The target is a SPOR domain-containing protein from the Terrabacteria group.

Target sequence: MIETVDDTTWFVKRSADASPEAIIDRFGGGFRLRRFSLAESRRTQHGVFVSADAAETAWWRLRQKAR

Starting antibody Fv, numbered sequentially along each chain: VH: EVQLVESGGGLVQPGGSLRLSCAASGFTISEYFMNWVRQAPGKGLEWVGEIRSVKGKVTTHYAESVKGRFTISRDDSKNSLYLQMNSLKTEDTAVYYCARFVVVLDLLTGTRESDSPWGQGTTVTVSS VL: DIVMTQTPLSLSVTPGQPASISCKSSQSLDKGFGIILLNWVLQKPGQSPQRLIYEVSKRDSGVPDRFSGSGSGTDFTLKISRVEAEDVGVYYCMQMNNPYTFGQGTKLEIK

Backbone model:
């Protein structure tokens, strides 16, 4: 699920009560997907997408492959 | 083919209002960030603002020089972008372009979107 | 706002000779791990702007391979290996770390 943080930022979470796994932010003319970490320097980038929904879909595919 | 066509420019007095239009074809504007950029006579390019929907919520962002005076909107049924300009100043005199600025890089699929269409521009002159 | 500074502001080139345009940003454009939103835009005489280069070095469709972009951090360069008459116009660098800003432009002329 996507949780709105502000006009430019969203969390990707398994559920409303879960910790964020990924962060999506406005990045130029798209939506940048990064792995979530409290430390900005540890947020790995996984692409820029046409929509927040596309970025979320990409996150769950990435997590599935990491298993 | 992707096309953007601006219209609605003209001569207006300081303090006046004007509404610009941008008709898009070849793509659905609600799926992208849409932008206005302007160019004063003999000057460089200046970004004016953007509009996008996320989860059905429309968001807009503006350059500081136009905040509170300019409003970007769109009509999805007409696939059209608008710029409402109020409290116009002589420094708002420019050619106004609509543009789609997109960068897409899907690292899982390798997909890239490289198109960056600009319209032909419409001229706004603010003069007494 | 990120200030983009181009040099030179004007360039006169003999056909067939190379040209080089520098663009410097007031802060690093590397805002992530390898994604840099720096574009080069050309405005030919009497025409609207058109993008040539995106993500520092990637050419748009139909852009000749004599155009190349490079750089990182705060320093970026557009090179034309052999200038042709159709290359005349004003070249802008543009950064897309919101709000978007452009360089002042470099006017390229044939001498």
């Amino acid at each position: 699920m996507i949780e709105t943080v502000d006009d430019t930022t969203w969390f990707v979470k398994r559920s409303a009560d879960a910790s964020p796994e990924a962060i999506i932010d406005r990045f130029g003319g798209g939506f940048r997907l990064r792995r979530f970490s409290l430390a900005e320097s540890r947020r790995t980038q996984h692409g820029v997408f046409v929509s927040a929904d596309a970025a979320e879909t990409a996150w769950w595919r990435l997590r599935q492959k990491a298993r | 083919e992707v096309q953007l066509v601006e219209s609605g420019g003209g001569l207006v007095q300081p303090g006046g209002s004007l509404r610009l239009s941008c008709a898009a074809s070849g793509f659905t504007i609600s799926e992208y960030f849409m932008n206005w950029v302007r160019q004063a006579p003999g000057k460089g390019l200046e970004w004016v603002g953007e509009i996008r929907s996320v989860k059905g919520k429309v968001t807009t962002h503006y350059a500081e020089s136009v905040k509170g005076r300019f409003t970007i909107s769109r009509d999805d049924s007409k696939n059209s972008l608008y710029l409402q300009m109020n409290s116009l100043k002589t420094e708002d005199t420019a050619v106004y372009y609509c543009a789609r600025f997109v960068v897409v890089l899907d690292l899982l699929t390798g997909t890239r979107e490289s198109d960056s269409p600009w319209g032909q521009g419409t001229t706004v002159t603010v003069s007494s | 706002d990120i200030v983009m500074t181009q040099t030179p502001l004007s360039l006169s080139v003999t056909p067939g000779q190379p040209a080089s345009i520098s663009c410097k940003s007031s802060q690093s454009l590397d805002k992530g791990f390898g994604i840099i939103l720096l574009n080069w835009v050309l405005q030919k005489p009497g025409q609207s702007p058109q993008r040539l280069i995106y993500e520092v070095s990637k050419r748009d469709s139909g852009v000749p391979d004599r155009f190349s972009g490079s750089g990182s951090g705060t320093d970026f360069t557009l090179k034309i290996s052999r200038v042709e008459a159709e290359d005349v116009g004003v070249y802008y660098c543009m950064q897309m770390n919101n709000p978007y800003t452009f360089g002042q432009g470099t006017k390229l002329e044939i001498k």

All structures and effects on binding described here were computed, and none has been checked by experiment.

## Light 35, 37 and 100

The first candidate carried light I35L/L37V/Y100T. Ile35 and Leu37 had rested against target Phe27, with Ile35 also reaching Gln45, while Tyr100 lay against target Gly28 and hydrogen-bonded to its backbone.

Predicted affinity decreased, so the starting design remained the incumbent. Leu35 and Val37 still met target Phe27, but Thr100 made no lasting contact. Threonine was probably too short to replace tyrosine, though the other edits may have contributed.

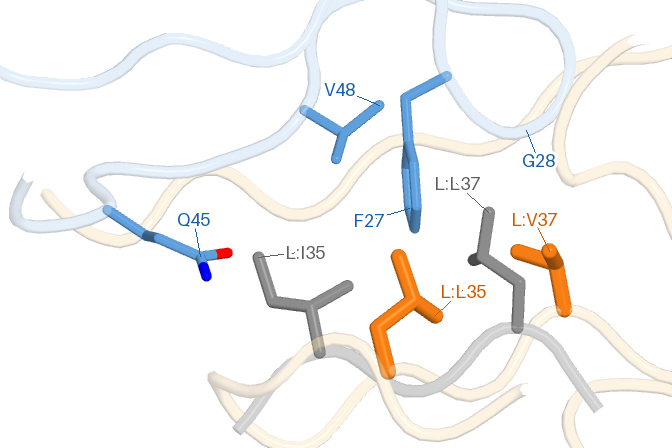
Light I35L/L37V, with old side chains in gray, new ones in orange, and target Phe27, Gly28, Gln45 and Val48 in blue. Throughout, dashed lines are the polar contacts of just the one model drawn; the description keeps to bonds found in a majority of the models.

## Light 37

Light L37P replaced the leucine beside target Phe27. The predicted loss was large, and the complex could not be modelled with confidence. Proline lacks a backbone NH and restricts the chain's geometry, so it may have distorted CDR-L1 as well as shortening a hydrophobic contact.

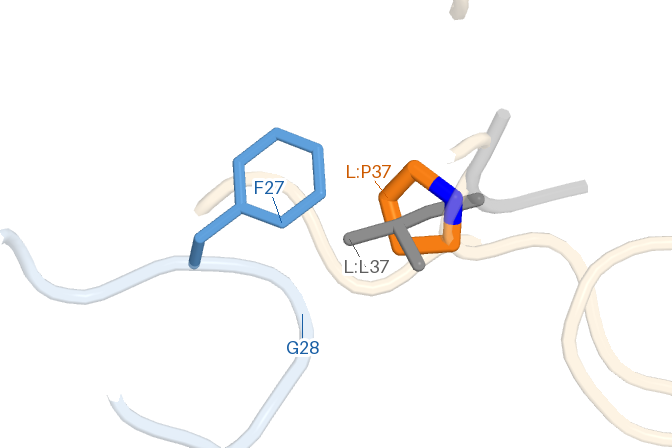
Light L37P beside target Phe27 and Gly28.

## Heavy 103 and 104

Heavy V103S/V104F altered CDR-H3, where Val103 had grazed target Gly29, Gly30 and Val48, and Val104 had sat against target Phe49 and Val50.

The modelled interaction became much weaker, with no reliable binding arrangement. Crowding by phenylalanine and loss of hydrophobic support with serine were both plausible causes.

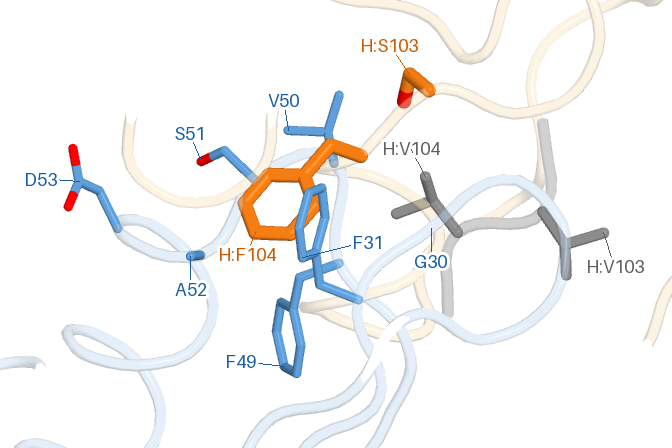
Heavy V103S/V104F, overlaid on the incumbent's pose, near target Gly30, Phe49 and Val50.

## Heavy 105 and light 37

This candidate paired heavy L105G with light L37I. Heavy Leu105 had shared a main-chain hydrogen bond with target Val48, and light Leu37 had contacted target Phe27.

It was predicted to bind far more weakly, and its placement was uncertain. Glycine can form the same hydrogen bond, but its flexibility may have loosened CDR-H3. A cost from the differently branched isoleucine could not be excluded.

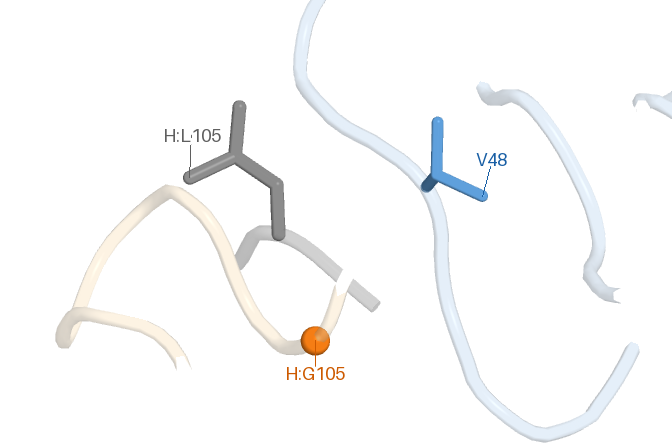
Heavy L105G, overlaid on the incumbent's pose, with target Val48.

## Heavy 105 and 107, light 33

Heavy L105K/L107M came with light F33Y. Next to the backbone bond from heavy Leu105 to target Val48, Leu107 had lain along target Gln45, His46 and Gly47. Light Phe33 had also touched Gln45.

Predicted affinity fell sharply. No dependable structure emerged, so the contacts could not show whether the added charge, the flexible methionine or the new hydroxyl was responsible.

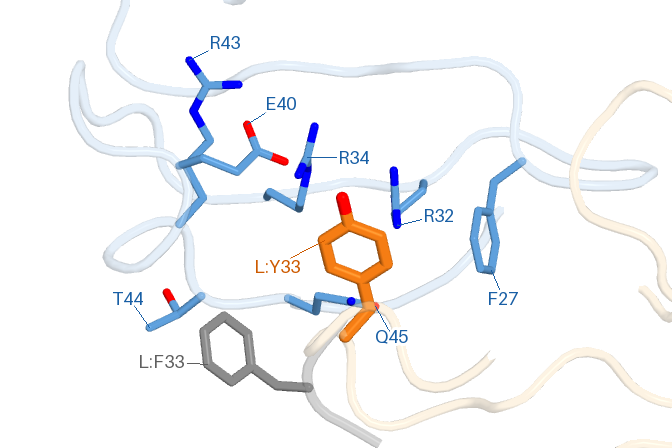
Light F33Y, overlaid on the incumbent's pose, among target Phe27, Arg32 and Gln45.

## Heavy 31 and 102, light 35

The edits were heavy E31F/V102A and light I35L. Heavy Glu31 and Val102 had only brushed target Val50 and Gly29, respectively, while light Ile35 had met target Phe27 and Gln45.

The predicted effect was negative, and the model was too uncertain to explain why. Light I35L had now appeared in two losing candidates, though never alone.

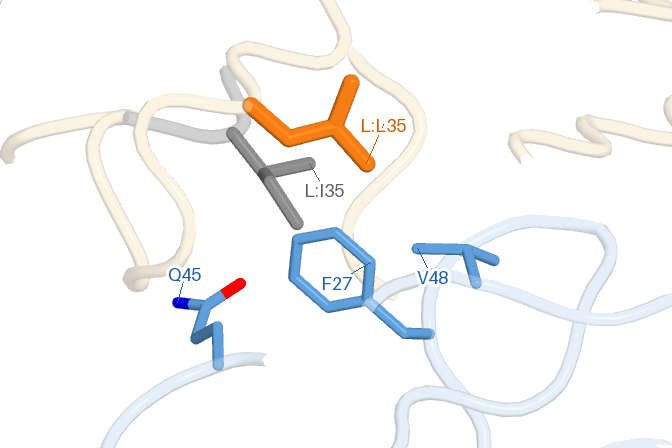
Light I35L, overlaid on the incumbent's pose, near target Phe27, Gln45 and Val48.

## Heavy 52 and 55

Heavy R52L/K55I removed two positive charges from CDR-H2. Arg52 had made marginal contact with target Phe31, and Lys55 had formed a salt bridge with target Asp53.

Predicted affinity was about the same, and the incumbent stayed. Leu52 settled against target Phe31 and Ile55 against target Ile2. These hydrophobic contacts may have offset the loss of the salt bridge and of a hydrogen bond from light Asn98 to target Arg26.

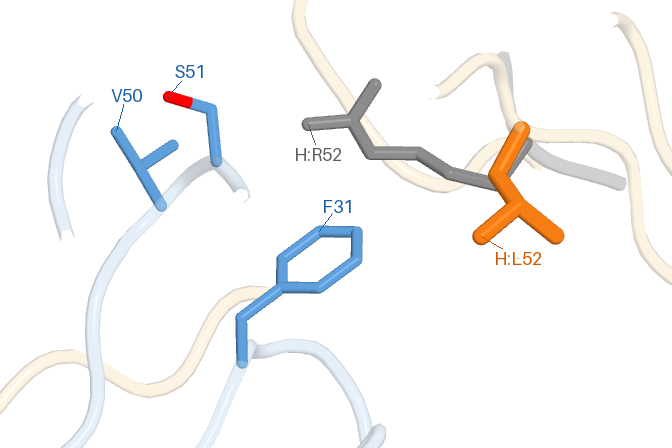
Heavy R52L with target Phe31, Val50 and Ser51.

## Heavy 102

Heavy V102T put a hydroxyl on a side chain that had skimmed target Gly29. The predicted effect was neutral, and the edit was not kept.

Threonine, similar to valine in shape, made the same faint contact. Heavy Val103 gained contact with target Val48, and target Arg26 traded a hydrogen bond with heavy His61 for one with light Tyr100. Position 102 apparently tolerated some polarity.

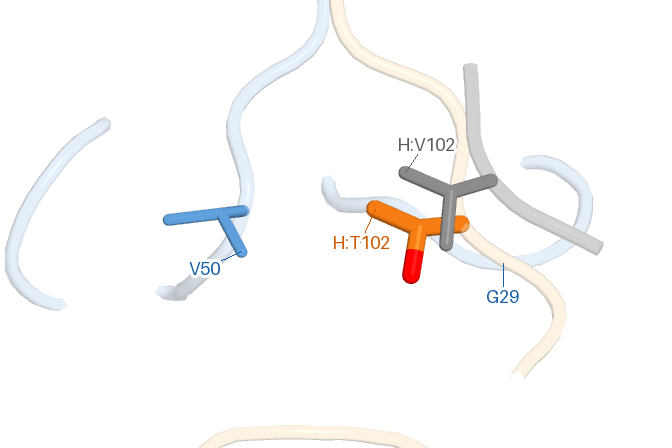
Heavy V102T near target Gly29 and Val50.

## Heavy 50, 54 and 104

Heavy E50D/V54F/V104M involved three patches. Glu50 had formed a salt bridge with target Arg26, Val54 had leaned on target Trp10 and Phe31, and Val104 on target Phe49 and Val50.

A large predicted loss followed, without a trustworthy pose. Aspartate may have been too short for the salt bridge, or the larger hydrophobic residues may have fitted poorly where the valines had been.

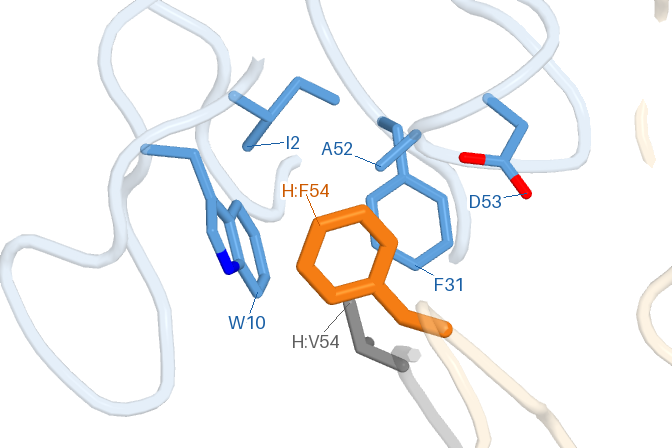
Heavy V54F among target Ile2, Trp10, Phe31, Ala52 and Asp53.

## Heavy 103 and 106, light 98

Heavy V103I/D106I was combined with light N98E. Heavy Val103 had lightly touched target Gly29, Gly30 and Val48, and Asp106 had rested on target Phe49. Light Asn98 had lain against target Arg26 and hydrogen-bonded to it.

The modelled interaction weakened greatly, and the binder could not be placed reliably. Any attraction between the new glutamate and target Arg26 was apparently insufficient, but no single edit could be blamed.

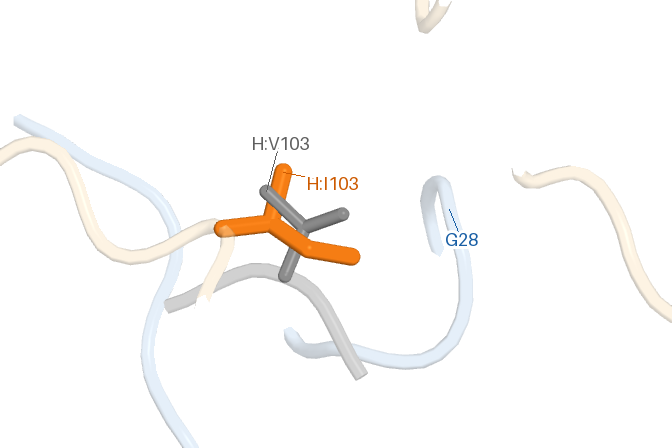
Heavy V103I with target Gly28.

## Heavy 104 and light 33

Heavy V104L and light F33W enlarged two side chains. The valine had contacted target Phe49 and Val50, and the phenylalanine target Gln45.

This candidate was predicted to bind more weakly. Light Trp33 spread across target Arg32, Gln45, Gly47 and Val48, but heavy Leu104 lost target Val50, and heavy Phe33 lost target Gly30. The broader tryptophan contact may not have compensated for a poorer heavy-chain fit.

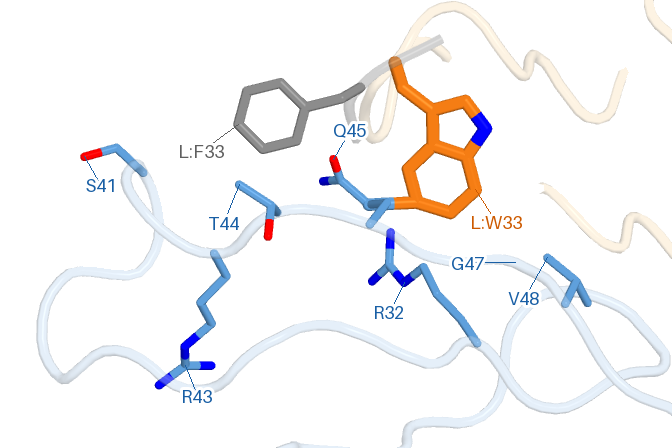
Light F33W beside target Arg32, Gln45, Gly47 and Val48.

## Heavy 33

Heavy F33L removed a CDR-H1 ring that had covered target Arg26, Gly29, Gly30 and Phe31. Predicted affinity increased, and this candidate became the incumbent.

Leu33 kept only Arg26 and Phe31. Heavy Val54 shifted from target Phe31 to Ile2 and Ala52, and heavy Lys55 gained a backbone hydrogen bond with target Asp53. Heavy Lys57 lost its salt bridge to target Asp7, and heavy His61 its hydrogen bond to target Arg26. The smaller residue may have let neighbouring CDR-H2 seat better.

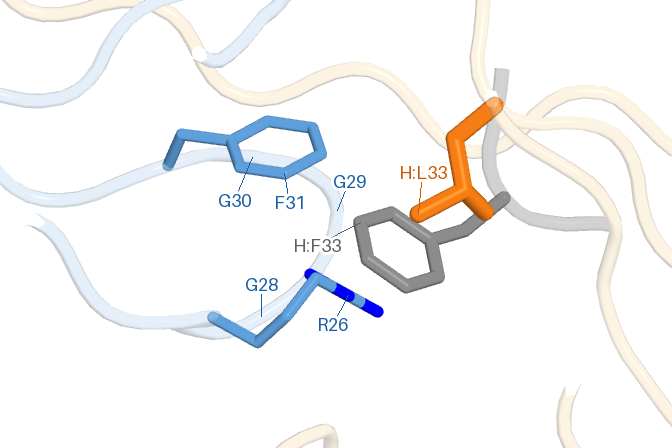
Heavy F33L with target Arg26, Gly29, Gly30 and Phe31.

## Heavy 31 and 104, light 98

Heavy E31L/V104Y and light N98D were added to the new incumbent. Heavy Val104 had pressed on target Val50, which Glu31 only grazed, and light Asn98 had hydrogen-bonded to target Arg26.

The predicted effect was strongly negative. Heavy Leu31 stayed peripheral and Tyr104 reached target Phe49 and Val50, but light Asp98 lost the Arg26 bond and merely brushed target Thr8. That loss, or the bulk at heavy 104, could have been responsible.

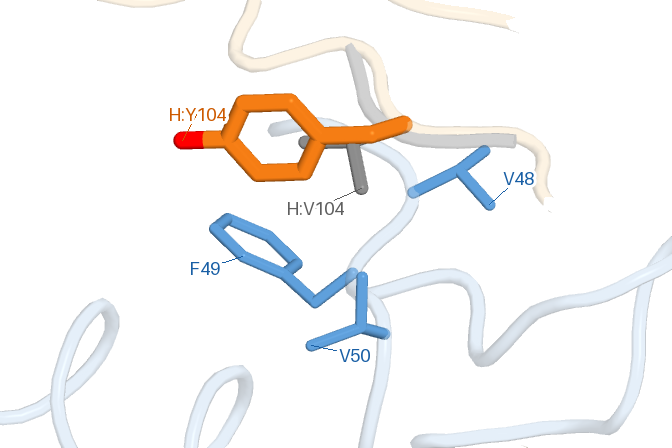
Heavy V104Y beside target Val48, Phe49 and Val50.

## Heavy 101 and light 98

The next candidate carried heavy F101L and light N98Y. Heavy Phe101 had just reached target Gly29, while light Asn98 had supplied its hydrogen bond to target Arg26.

Predicted affinity dropped steeply. Heavy Leu101 had no persistent target contact, light Tyr98 hardly met Arg26, and the main-chain bond between light Met96 and target Gly28 disappeared. Tyrosine may have displaced CDR-L3, although heavy Phe101 could also have had a structural role.

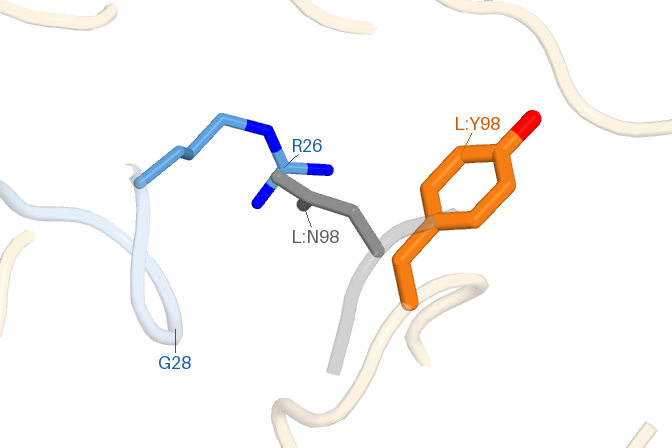
Light N98Y near target Arg26 and Gly28.

## Heavy 55, light 33 and 37

Heavy K55T accompanied light F33N/L37P. Heavy Lys55 had touched target Ile2, made a backbone hydrogen bond with Asp53 and paired with Glu56. Light Phe33 had contacted target Arg32, Gln45 and Val48, and light Leu37 target Phe27.

The result was a large predicted loss. Heavy Thr55 retained only Ile2, and light Asn33 scarcely reached the target. Light Pro37 met target Phe27 and Gly28, but light Tyr100 lost its hold on Gly28. Proline had already been costly alone, and losing the ring and the salt bridge probably added to the damage.

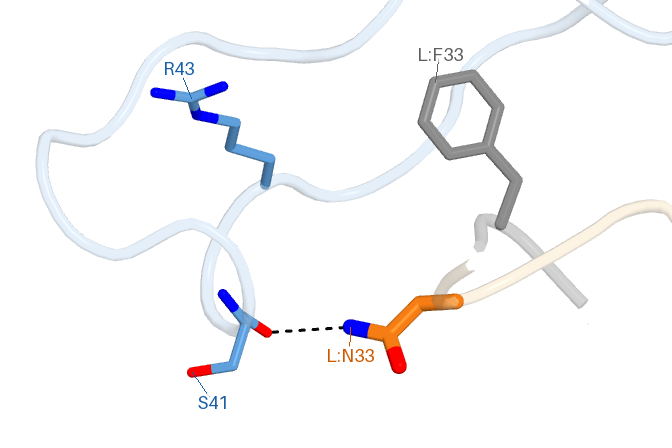
Light F33N near target Ser41 and Arg43, with the incumbent overlaid on the candidate's pose.

## Heavy 32 and 33, light 35

Heavy Y32F/L33V and light I35V trimmed three side chains. Heavy Tyr32 had rested on target Val50, and Leu33 on target Arg26 and Phe31. Light Ile35 by now only skimmed target Phe27.

The modelled interaction got stronger, and all three edits were carried forward. Heavy Phe32 and light Val35 kept the earlier contacts, while heavy Val33 moved to target Gly29. Heavy Arg52 now lay against target Arg26 and hydrogen-bonded to the backbones of Gly28 and Gly30, though some backbone bonds elsewhere were lost. Shrinking heavy 33 may have made room for this rearrangement, but that edit was not isolated.

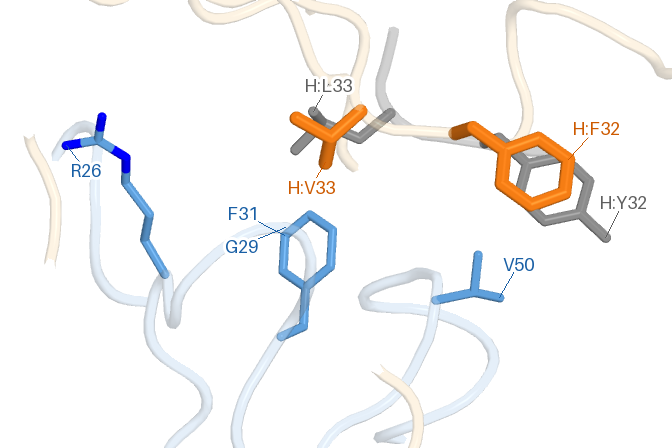
Heavy Y32F/L33V with target Arg26, Gly29, Phe31 and Val50.

## Heavy 105

Heavy L105Y replaced the leucine whose backbone bonded to target Val48. Predicted binding was essentially unchanged, and the incumbent stood.

Tyr105 preserved the bond, while heavy Val104 lost contact with target Val50 and heavy Leu107 with target Gly47. The ring found no new partner, which probably explained the lack of benefit.

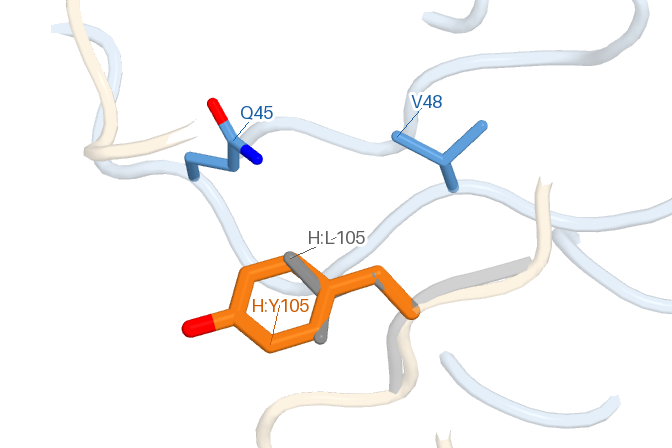
Heavy L105Y beside target Gln45 and Val48.

## Heavy 52 and 105

Heavy R52F/L105Y joined the same tyrosine to a CDR-H2 edit. Arg52 had contacted target Phe31 and bonded to the Gly28 and Gly30 backbones, but it also sat against the like-charged target Arg26. Leu105 had made its main-chain bond to target Val48.

Predicted affinity rose, and both edits were kept. Phe52 nestled against target Trp10, Arg26 and Phe31, and heavy Val33 shifted onto the latter two. Tyr105 retained the backbone bond, lay on target Gly47 and Val48, and hydrogen-bonded to Gln45. Since L105Y alone had been neutral, replacing charge repulsion with aromatic packing at heavy 52 was the likelier cause, though the edits may have cooperated.

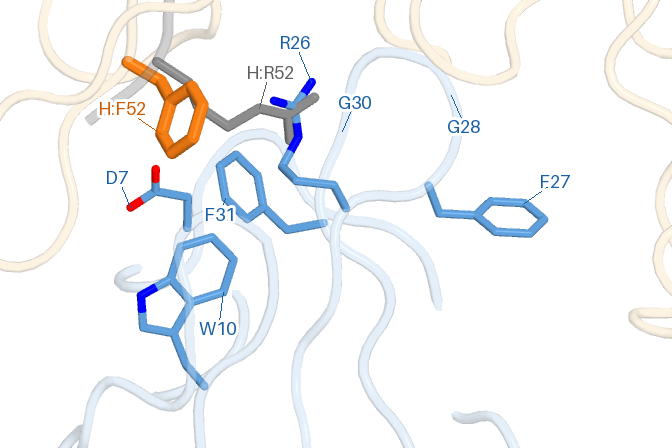
Heavy R52F among target Trp10, Arg26, Gly28, Gly30 and Phe31.

## What the predictions favored

The best design carried heavy Y32F/F33V/R52F/L105Y and light I35V. It had a confidently modelled interface and was predicted to bind far more tightly than the start.

Final sequence: VH: EVQLVESGGGLVQPGGSLRLSCAASGFTISEFVMNWVRQAPGKGLEWVGEIFSVKGKVTTHYAESVKGRFTISRDDSKNSLYLQMNSLKTEDTAVYYCARFVVVYDLLTGTRESDSPWGQGTTVTVSS VL: DIVMTQTPLSLSVTPGQPASISCKSSQSLDKGFGVILLNWVLQKPGQSPQRLIYEVSKRDSGVPDRFSGSGSGTDFTLKISRVEAEDVGVYYCMQMNNPYTFGQGTKLEIK

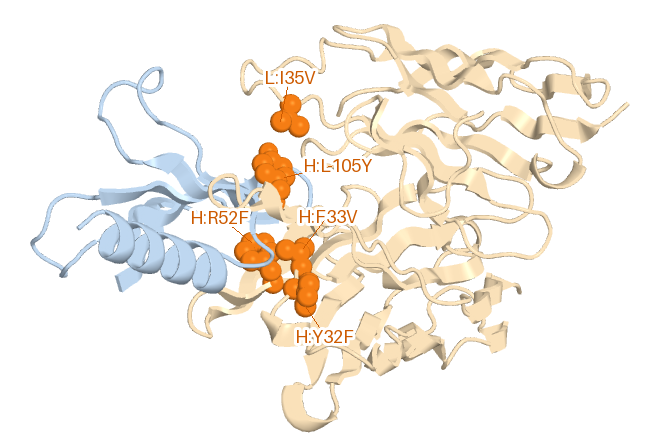
The final complex, with the target in pale blue, the binder in pale orange and side chains changed from the start as orange spheres.

Around target Trp10, Arg26 and Phe31, the predictions favored a compact aliphatic residue at heavy 33 and an uncharged aromatic at heavy 52. Target Arg26 also took polar partners: a salt bridge from heavy Glu50 and a hydrogen bond from light Tyr100, which bonded to the target's Gly28 backbone too. Nearby, heavy Val54 supplied hydrophobic contact and heavy Lys55 paired with target Glu56.

Along target Gln45 to Val50, the models favored main-chain hydrogen bonds from CDR-H3, with valine at heavy 104, leucine or tyrosine at 105 and leucine at 107. Target Phe27 was covered by hydrophobic light Phe33, Val35 and Leu37.

The clearest thing to avoid was proline at light 37. Larger residues at heavy 104, glycine or lysine at heavy 105, and replacements of light Phe33, Asn98 or Tyr100 also came with predicted losses, though always alongside other edits.